The target is the type I-C CRISPR-associated protein Cas8c/Csd1 from Prevotellaceae.

Target sequence: MNKKIKIMLDESNTNQGYLCGRLFAVLDRIQELAKEKSSIHERYMNAASATPASVFPTILNLSSHHMEKLEGKKNIYEKIKQEIIDKIPAAGFPAHLDLLDQGRFFIGYYHQRQDFFTKKEKENKK

Starting minibinder sequence: MKKLSDKKFEKYEKKLSKYPEEDQLLKLIMKFNKRLKKGKKDASKEEKEVFKELIKNLKEMIKNL

The two are predicted to dock like this:
Amino acid sequence: MNKKIKIMLDESNTNQGYLCGRLFAVLDRIQELAKEKSSIHERYMNAASATPASVFPTILNLSSHHMEKLEGKKNIYEKIKQEIIDKIPAAGFPAHLDLLDQGRFFIGYYHQRQDFFTKKEKENKK
Amino acid sequence: MKKLSDKKFEKYEKKLSKYPEEDQLLKLIMKFNKRLKKGKKDASKEEKEVFKELIKNLKEMIKNL
Repeated sequence: MNKKIKIMLDESNTNQGYLCGRLFAVLDRIQELAKEKSSIHERYMNAASATPASVFPTILNLSSHHMEKLEGKKNIYEKIKQEIIDKIPAAGFPAHLDLLDQGRFFIGYYHQRQDFFTKKEKENKK
Repeated sequence: MKKLSDKKFEKYEKKLSKYPEEDQLLKLIMKFNKRLKKGKKDASKEEKEVFKELIKNLKEMIKNL
């Protein structure tokens, strides 16, 4: 029980910028695990952080194809993805994020990405 | 906040140019810094807290490079 747990993913946070950032991290991770050579974060991160509605339908569609390549890990990432999506209003993704919520996007992105590292580290080292 | 920020930002810009995620975060931090310098009296508590958290996240990302 030692350190680095203090920077925690805030699973109860309903801020739309934060949620979009978390979702982006999940979809990018799914692409990594599917061993795709293209990079969602290089191609889509600018637009996702500023105009989420313009790109998330496309990224989600791409992710559904990548997901089919995840053998034993599919259920884990699908669950995380769905938990985030359930907190996004039915009206859809925000059309625009202001500077404050773009900041929250990156915070959510980083927190969710670190959570993958924390879980991966525990599985690998035990 | 710290001083020497221009020199420190220049160092980060050079180091992070090959890391797209970290570079993007740095650019956002620079936008926050510029806004906060211009509008210190008008900056909300939330804006300052997000700025601090962005810097913390960048430092953690760099540490893991």

All structures and binding effects described here are computed predictions, not laboratory measurements.

Problem: Is the binder's p.Gly39Lys mutant predicted to bind the target more tightly than the starting design?

Solution: Yes, more tightly in the prediction, and it becomes the working design. Position 39, in helix 2, makes no lasting target contact before or after, although binder Val50 now reaches target Ile107. Lysine may stabilize the helix better than flexible glycine.

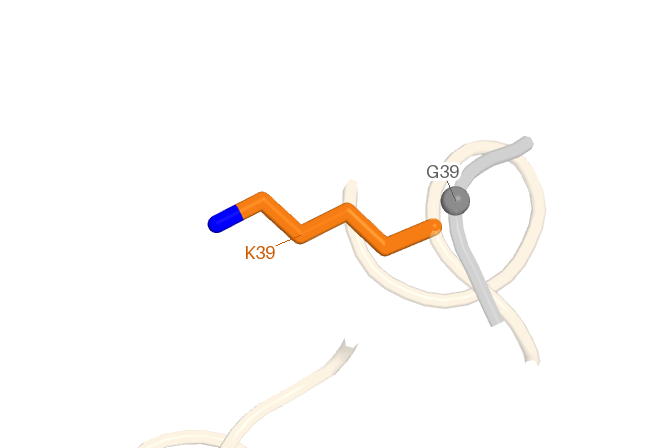
No target residue is near enough to draw beside p.Gly39Lys; close-ups show old side chains in gray, new ones in orange and target residues in blue. These views use one predicted model apiece and draw its polar contacts as dashes; the text follows the consensus of the predictions, so the two can differ.

Problem: What would you expect p.Lys31Arg to do to binding strength?

Solution: Probably nothing, by prediction, so Lys31 stays. Both side chains lie against target Leu99 from helix 2. Arginine adds a hydrogen bond to target Gln102, without evident benefit.

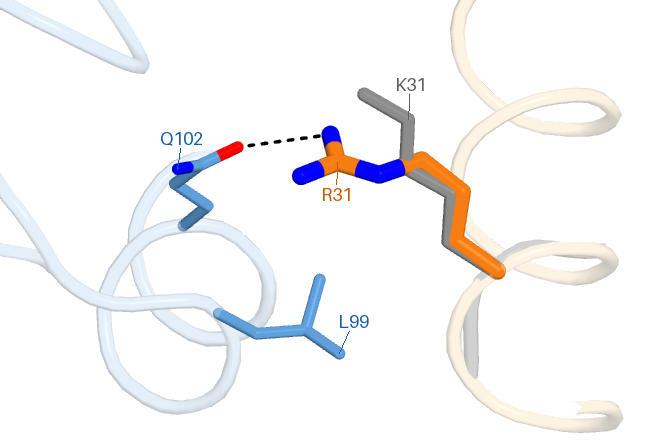
The p.Lys31Arg site with target Leu99 and Gln102.

Problem: Would the p.Asn57Ile mutant be expected to bind better or worse than the working design?

Solution: Better, as modelled, and the mutation is kept. In helix 3, Asn57 touches target Tyr110; isoleucine touches target Ile107 as well. A nonpolar side chain probably suits this hydrophobic patch better than an amide, even though binder Leu28 and Glu60 lose their respective contacts with target Phe106 and Tyr110.

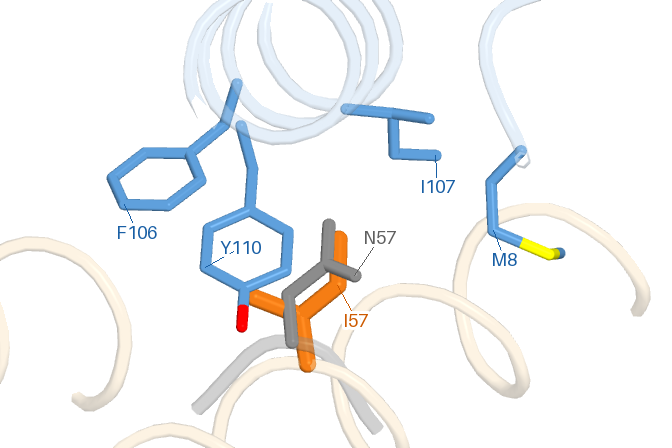
The p.Asn57Ile site with target Met8, Phe106, Ile107 and Tyr110.

Problem: Is the mutant combining p.Gln24Pro, p.Leu25Ala and p.Lys56Ser a weaker or stronger partner for the target?

Solution: Far weaker, it appears from the prediction, and it is discarded. The binder shifts: in helix 2, position 24 moves from target Met45 to His41 and Glu42, and position 25 from target Phe106 to Met45 and Tyr109. Binder Glu21 loses its hydrogen bond to target Tyr109, while position 56, in helix 3, has no stable contact either way. Proline may distort the helix and alanine offers less hydrophobic surface, but neither effect is isolated.

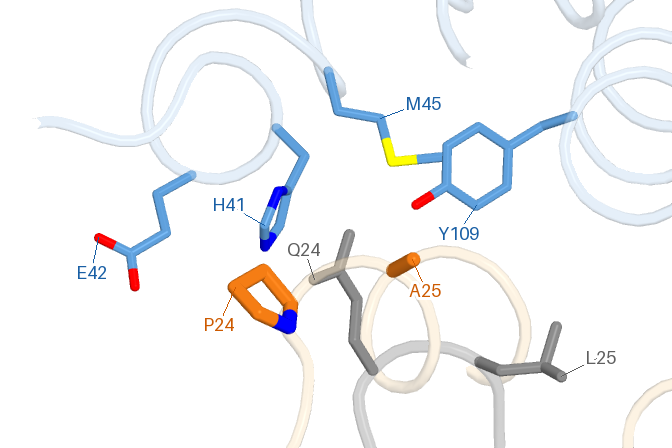
The p.Gln24Pro and p.Leu25Ala sites, with the old binder overlaid on the new pose, beside target His41, Glu42, Met45 and Tyr109.

Problem: With binder Ile57 in place, what does p.Lys31Arg do to affinity?

Solution: It leaves predicted affinity about where it is, and is not adopted. Arginine again keeps lysine's contact with target Leu99 and hydrogen-bonds to target Gln102, perhaps merely replacing bonds to water.

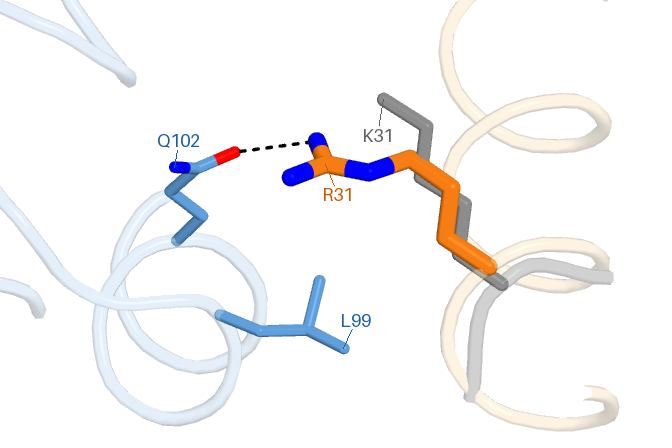
Target Leu99 and Gln102 beside p.Lys31Arg.

Problem: How would you rate the effect of p.Phe32Met on binding?

Solution: Most likely harmful, as computed, so Phe32 stays. Its ring, on helix 2, covers target Leu99, Leu100 and Gly103, whereas methionine reaches only Leu99. The broad ring plausibly fills the space over the glycine better.

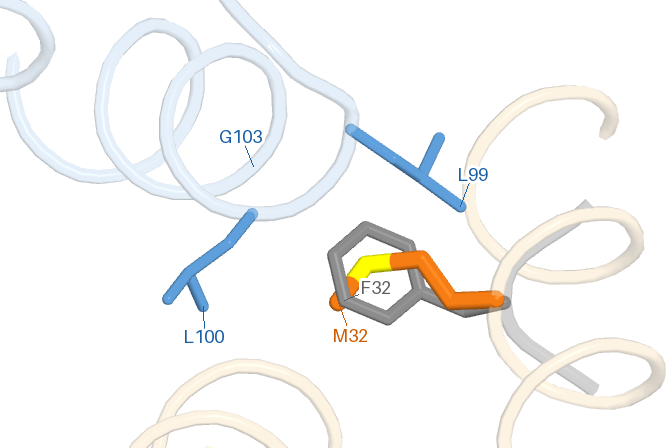
The p.Phe32Met site with target Leu99, Leu100 and Gly103.

Problem: Is the p.Arg35Tyr mutant predicted to bind more tightly than the working design?

Solution: No, less tightly in the model, and it is dropped. Either helix 2 residue touches target Leu99, but with tyrosine, binder Gln24 loses target Met45 and binder Phe32 loses target Gly103. The rigid ring may disturb the fit elsewhere.

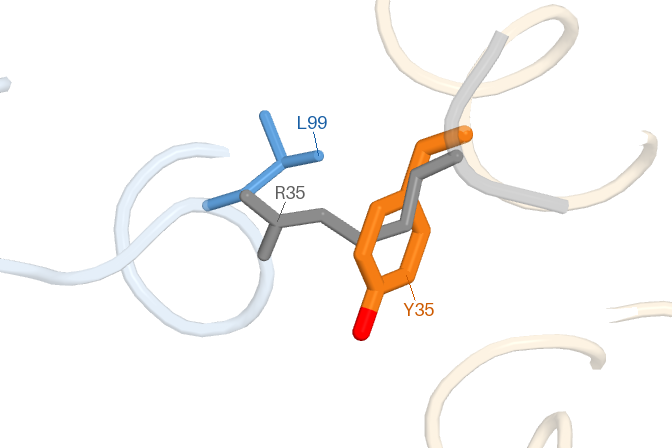
The p.Arg35Tyr site with target Leu99.

Problem: What, if anything, would you expect p.Met61Glu to do to binding strength?

Solution: Probably nothing, the prediction suggests, so Met61 remains. From helix 3, methionine meets target Phe106 and Tyr110. Glutamate keeps Tyr110, loses Phe106 and forms a salt bridge with target Arg113, while binder Glu21 gains a hydrogen bond to target Tyr110. Polar gains may offset lost hydrophobic packing.

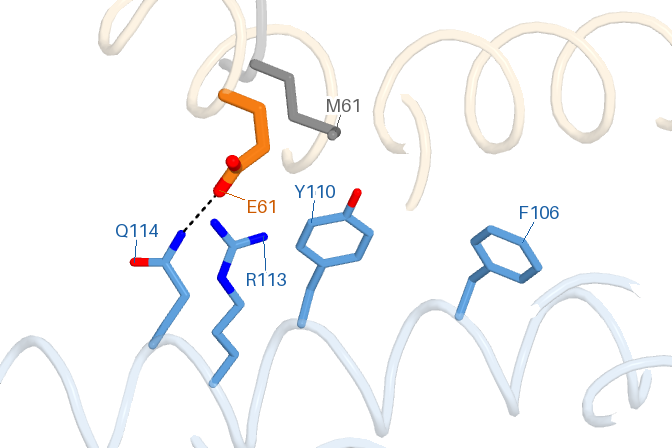
The p.Met61Glu site with target Phe106, Tyr110, Arg113 and Gln114.

Problem: Would the p.Arg35Glu mutant be expected to bind better or worse than the working design?

Solution: Worse, by prediction, so Arg35 is retained. Contact with target Leu99 persists and binder Gln24 gains target Phe106, so the contacts do not explain the decline. Since tyrosine also fares worse, arginine's positive charge or length may matter.

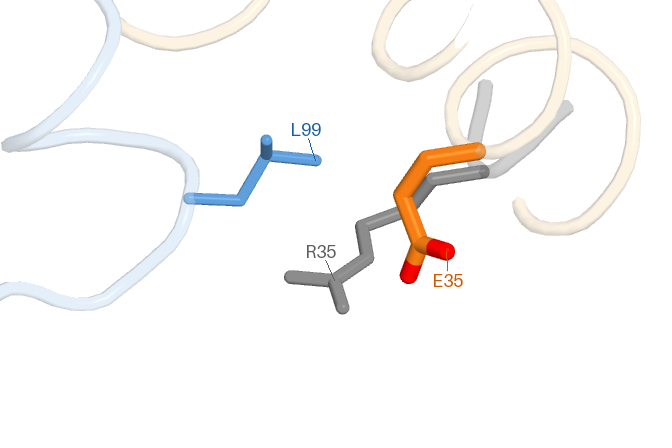
Target Leu99 beside p.Arg35Glu.

Problem: Is the mutant combining p.Glu21Val, p.Gln24Leu and p.Phe32Met a weaker or stronger partner for the target?

Solution: Stronger, it appears from the model, and all three helix 2 mutations join the working design. Glu21 touches target His41, hydrogen-bonds to Tyr109 and pairs with Arg113; valine keeps only His41 and adds target Met45. Leu24 extends glutamine's contact with target Met45 to Asn46 and Phe106. Met32 again loses target Leu100 and Gly103, keeping Leu99. Because p.Phe32Met alone is unfavorable, the gain probably comes from hydrophobic packing at binder position 21, 24 or both.

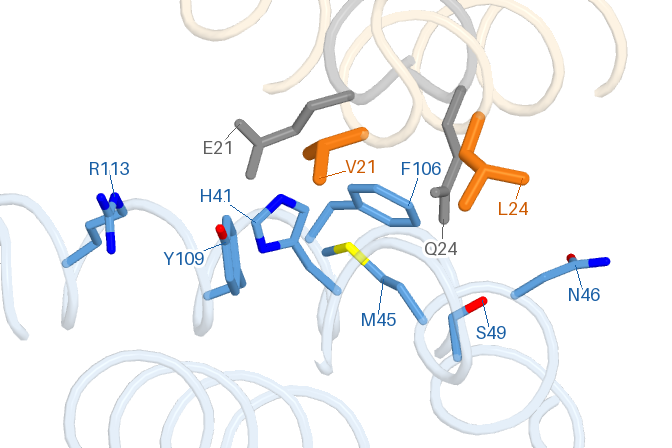
The p.Glu21Val and p.Gln24Leu sites with target residues including His41, Met45, Asn46, Phe106, Tyr109 and Arg113.

Problem: Next to binder Met32, what does p.Lys31Arg do to affinity?

Solution: It leaves computed affinity essentially alone, and lysine stays. The contact with target Leu99 holds and the hydrogen bond to target Gln102 reappears, so the new neighbor seems to make that bond no more useful.

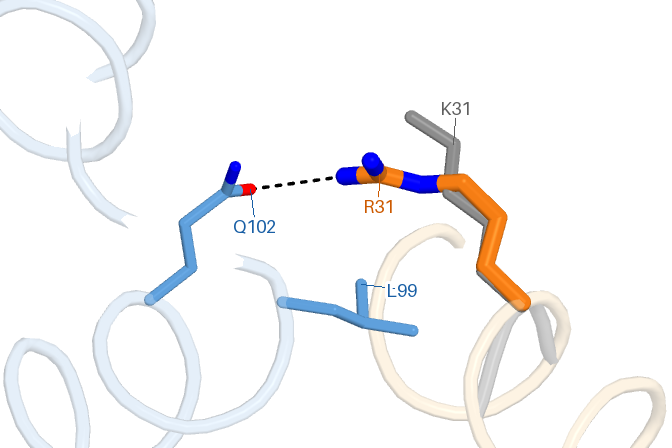
A view of p.Lys31Arg with target Leu99 and Gln102.

Problem: How would you rate the effect of p.Glu53Thr on binding?

Solution: Most likely neutral, as predicted, and it is not kept. Both residues rest against target Ile107 from helix 3, suggesting that glutamate's charge is dispensable.

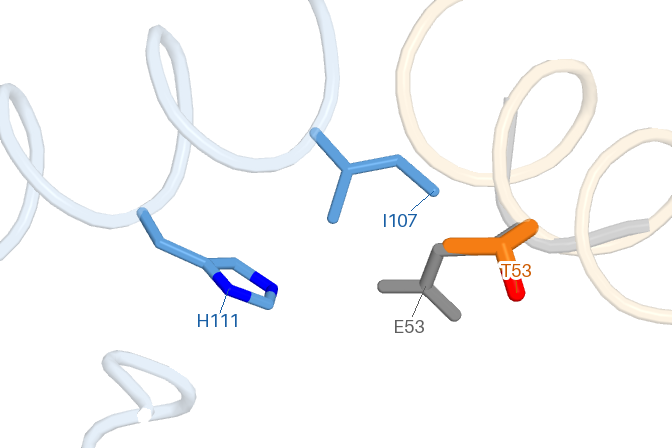
The p.Glu53Thr site with target Ile107 and His111.

Problem: Is the p.Lys27Arg mutant predicted to bind more tightly than the working design?

Solution: No, about as tightly in the model, so Lys27 stays. The swap preserves the charge at a helix 2 position where neither residue consistently reaches the target.

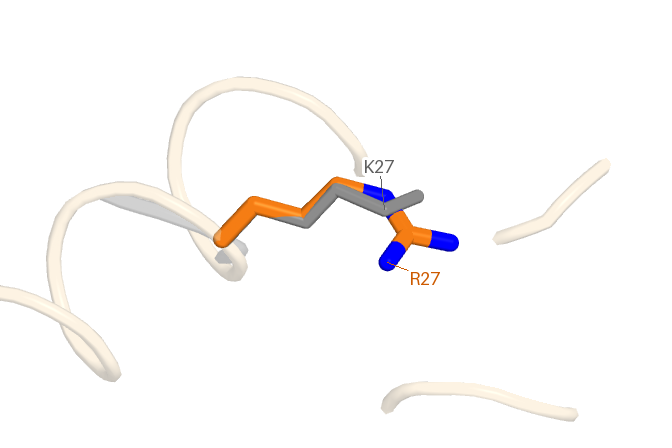
The p.Lys27Arg site, with no target residue close enough to draw.

Problem: What would you expect p.Val50Ile to do to binding strength?

Solution: Probably nothing, as computed, and Val50 remains. Both helix 3 side chains sit against target Leu100, Gly103 and Ile107. Binder Glu46 gains contact with target Leu100, but valine apparently covers this patch adequately already.

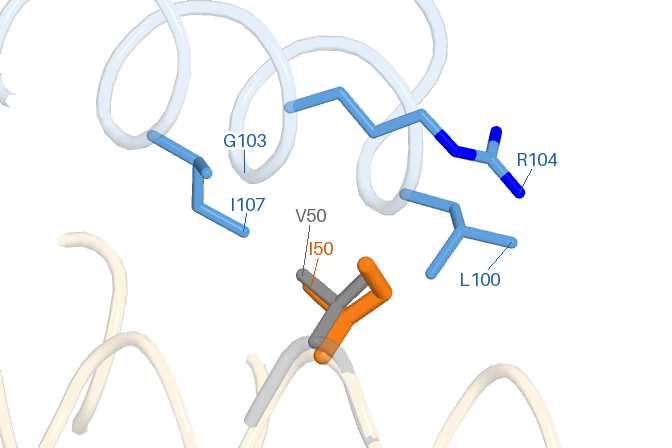
The p.Val50Ile site with target Leu100, Gly103, Arg104 and Ile107.

Problem: Would the p.Leu54Phe mutant be expected to bind better or worse than the working design?

Solution: Far worse, by prediction, and it is rejected. Leu54, in helix 3, fits against target Gly103 and Ile107. Phenylalanine keeps Gly103 but trades Ile107 for target Phe106, and binder Val50 also loses Ile107 while gaining target Arg104. The ring is probably too bulky for this close approach between helices.

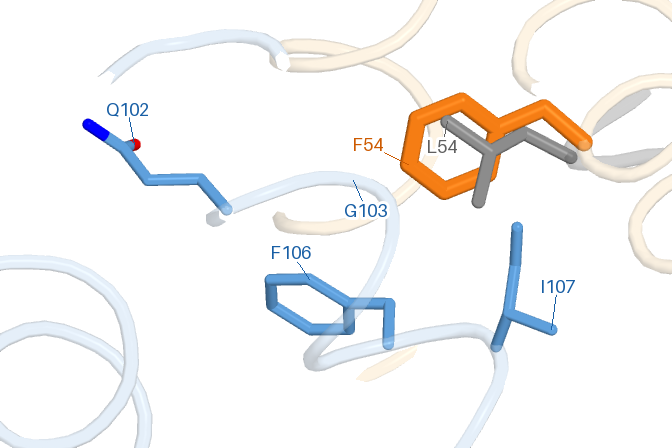
The p.Leu54Phe site with target Gln102, Gly103, Phe106 and Ile107.

Problem: Is the p.Glu53Val mutant a weaker or stronger partner for the target?

Solution: Apparently neither, in the prediction, so Glu53 stays. Valine touches target Ile107 as glutamate and threonine do, which suggests a position largely indifferent to polarity.

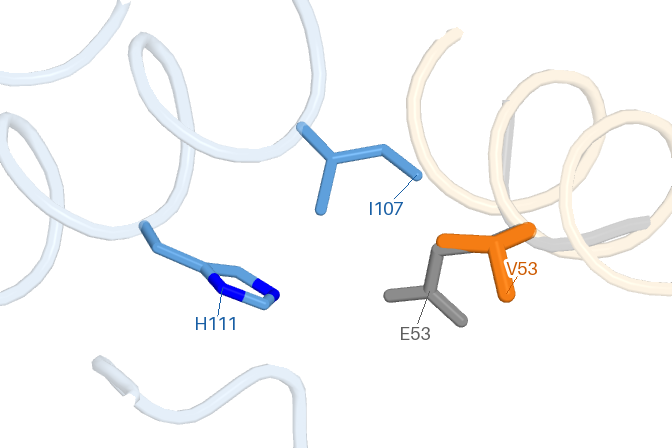
Target Ile107 and His111 beside p.Glu53Val.

Problem: What do p.Lys27Arg, p.Ser44Thr and p.Glu60Gln together do to affinity?

Solution: They leave predicted affinity much the same, and none is kept. Position 27 and loop position 44 lack persistent target contacts before and after. In helix 3, Glu60 only grazes target Tyr110, whereas glutamine lies against it and forms a hydrogen bond, perhaps no better than one to water.

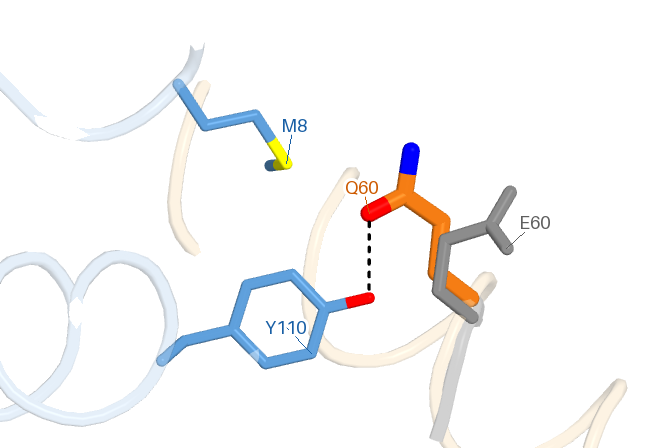
The p.Glu60Gln site with target Met8 and Tyr110.

The best design overall carries p.Glu21Val, p.Gln24Leu, p.Phe32Met, p.Gly39Lys and p.Asn57Ile. It is predicted to bind far better than the starting design, with a confidently modelled interface.

Final sequence: MKKLSDKKFEKYEKKLSKYPVEDLLLKLIMKMNKRLKKKKKDASKEEKEVFKELIKILKEMIKNL

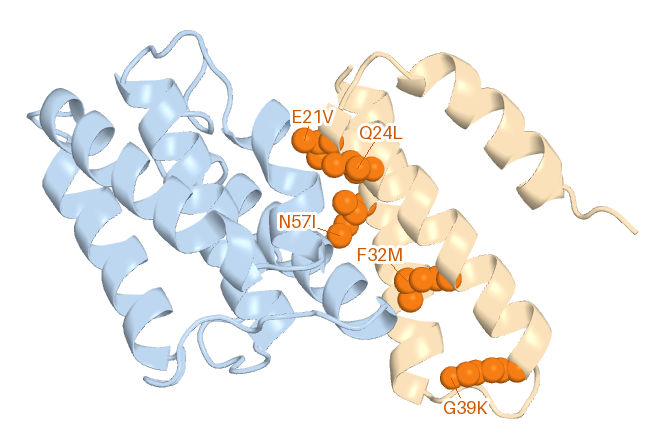
The final complex, with the target pale blue, the binder pale orange and side chains that differ from the start as orange spheres.

The predictions favor a largely hydrophobic face across binder helices 2 and 3. On helix 2, Val21 and Leu24, tested only in combination, meet target Met45, while binder Leu24, Leu25 and Leu28 cover target Phe106. Near target Leu99, binder position 35 favors arginine over tyrosine or glutamate, and position 32 favors phenylalanine when changed alone, although the final design carries methionine. Away from the interface, lysine is preferred to glycine at position 39.

On helix 3, the predictions favor aliphatic side chains along target Gly103, Ile107 and Tyr110: valine or isoleucine at binder position 50, leucine at 54 and isoleucine at 57. Position 53 is tolerant, and extra polar bonds from positions 31, 60 and 61 bring no predicted gain. The changes most strongly disfavored are phenylalanine at 54 and the combination of proline at 24, alanine at 25 and serine at 56.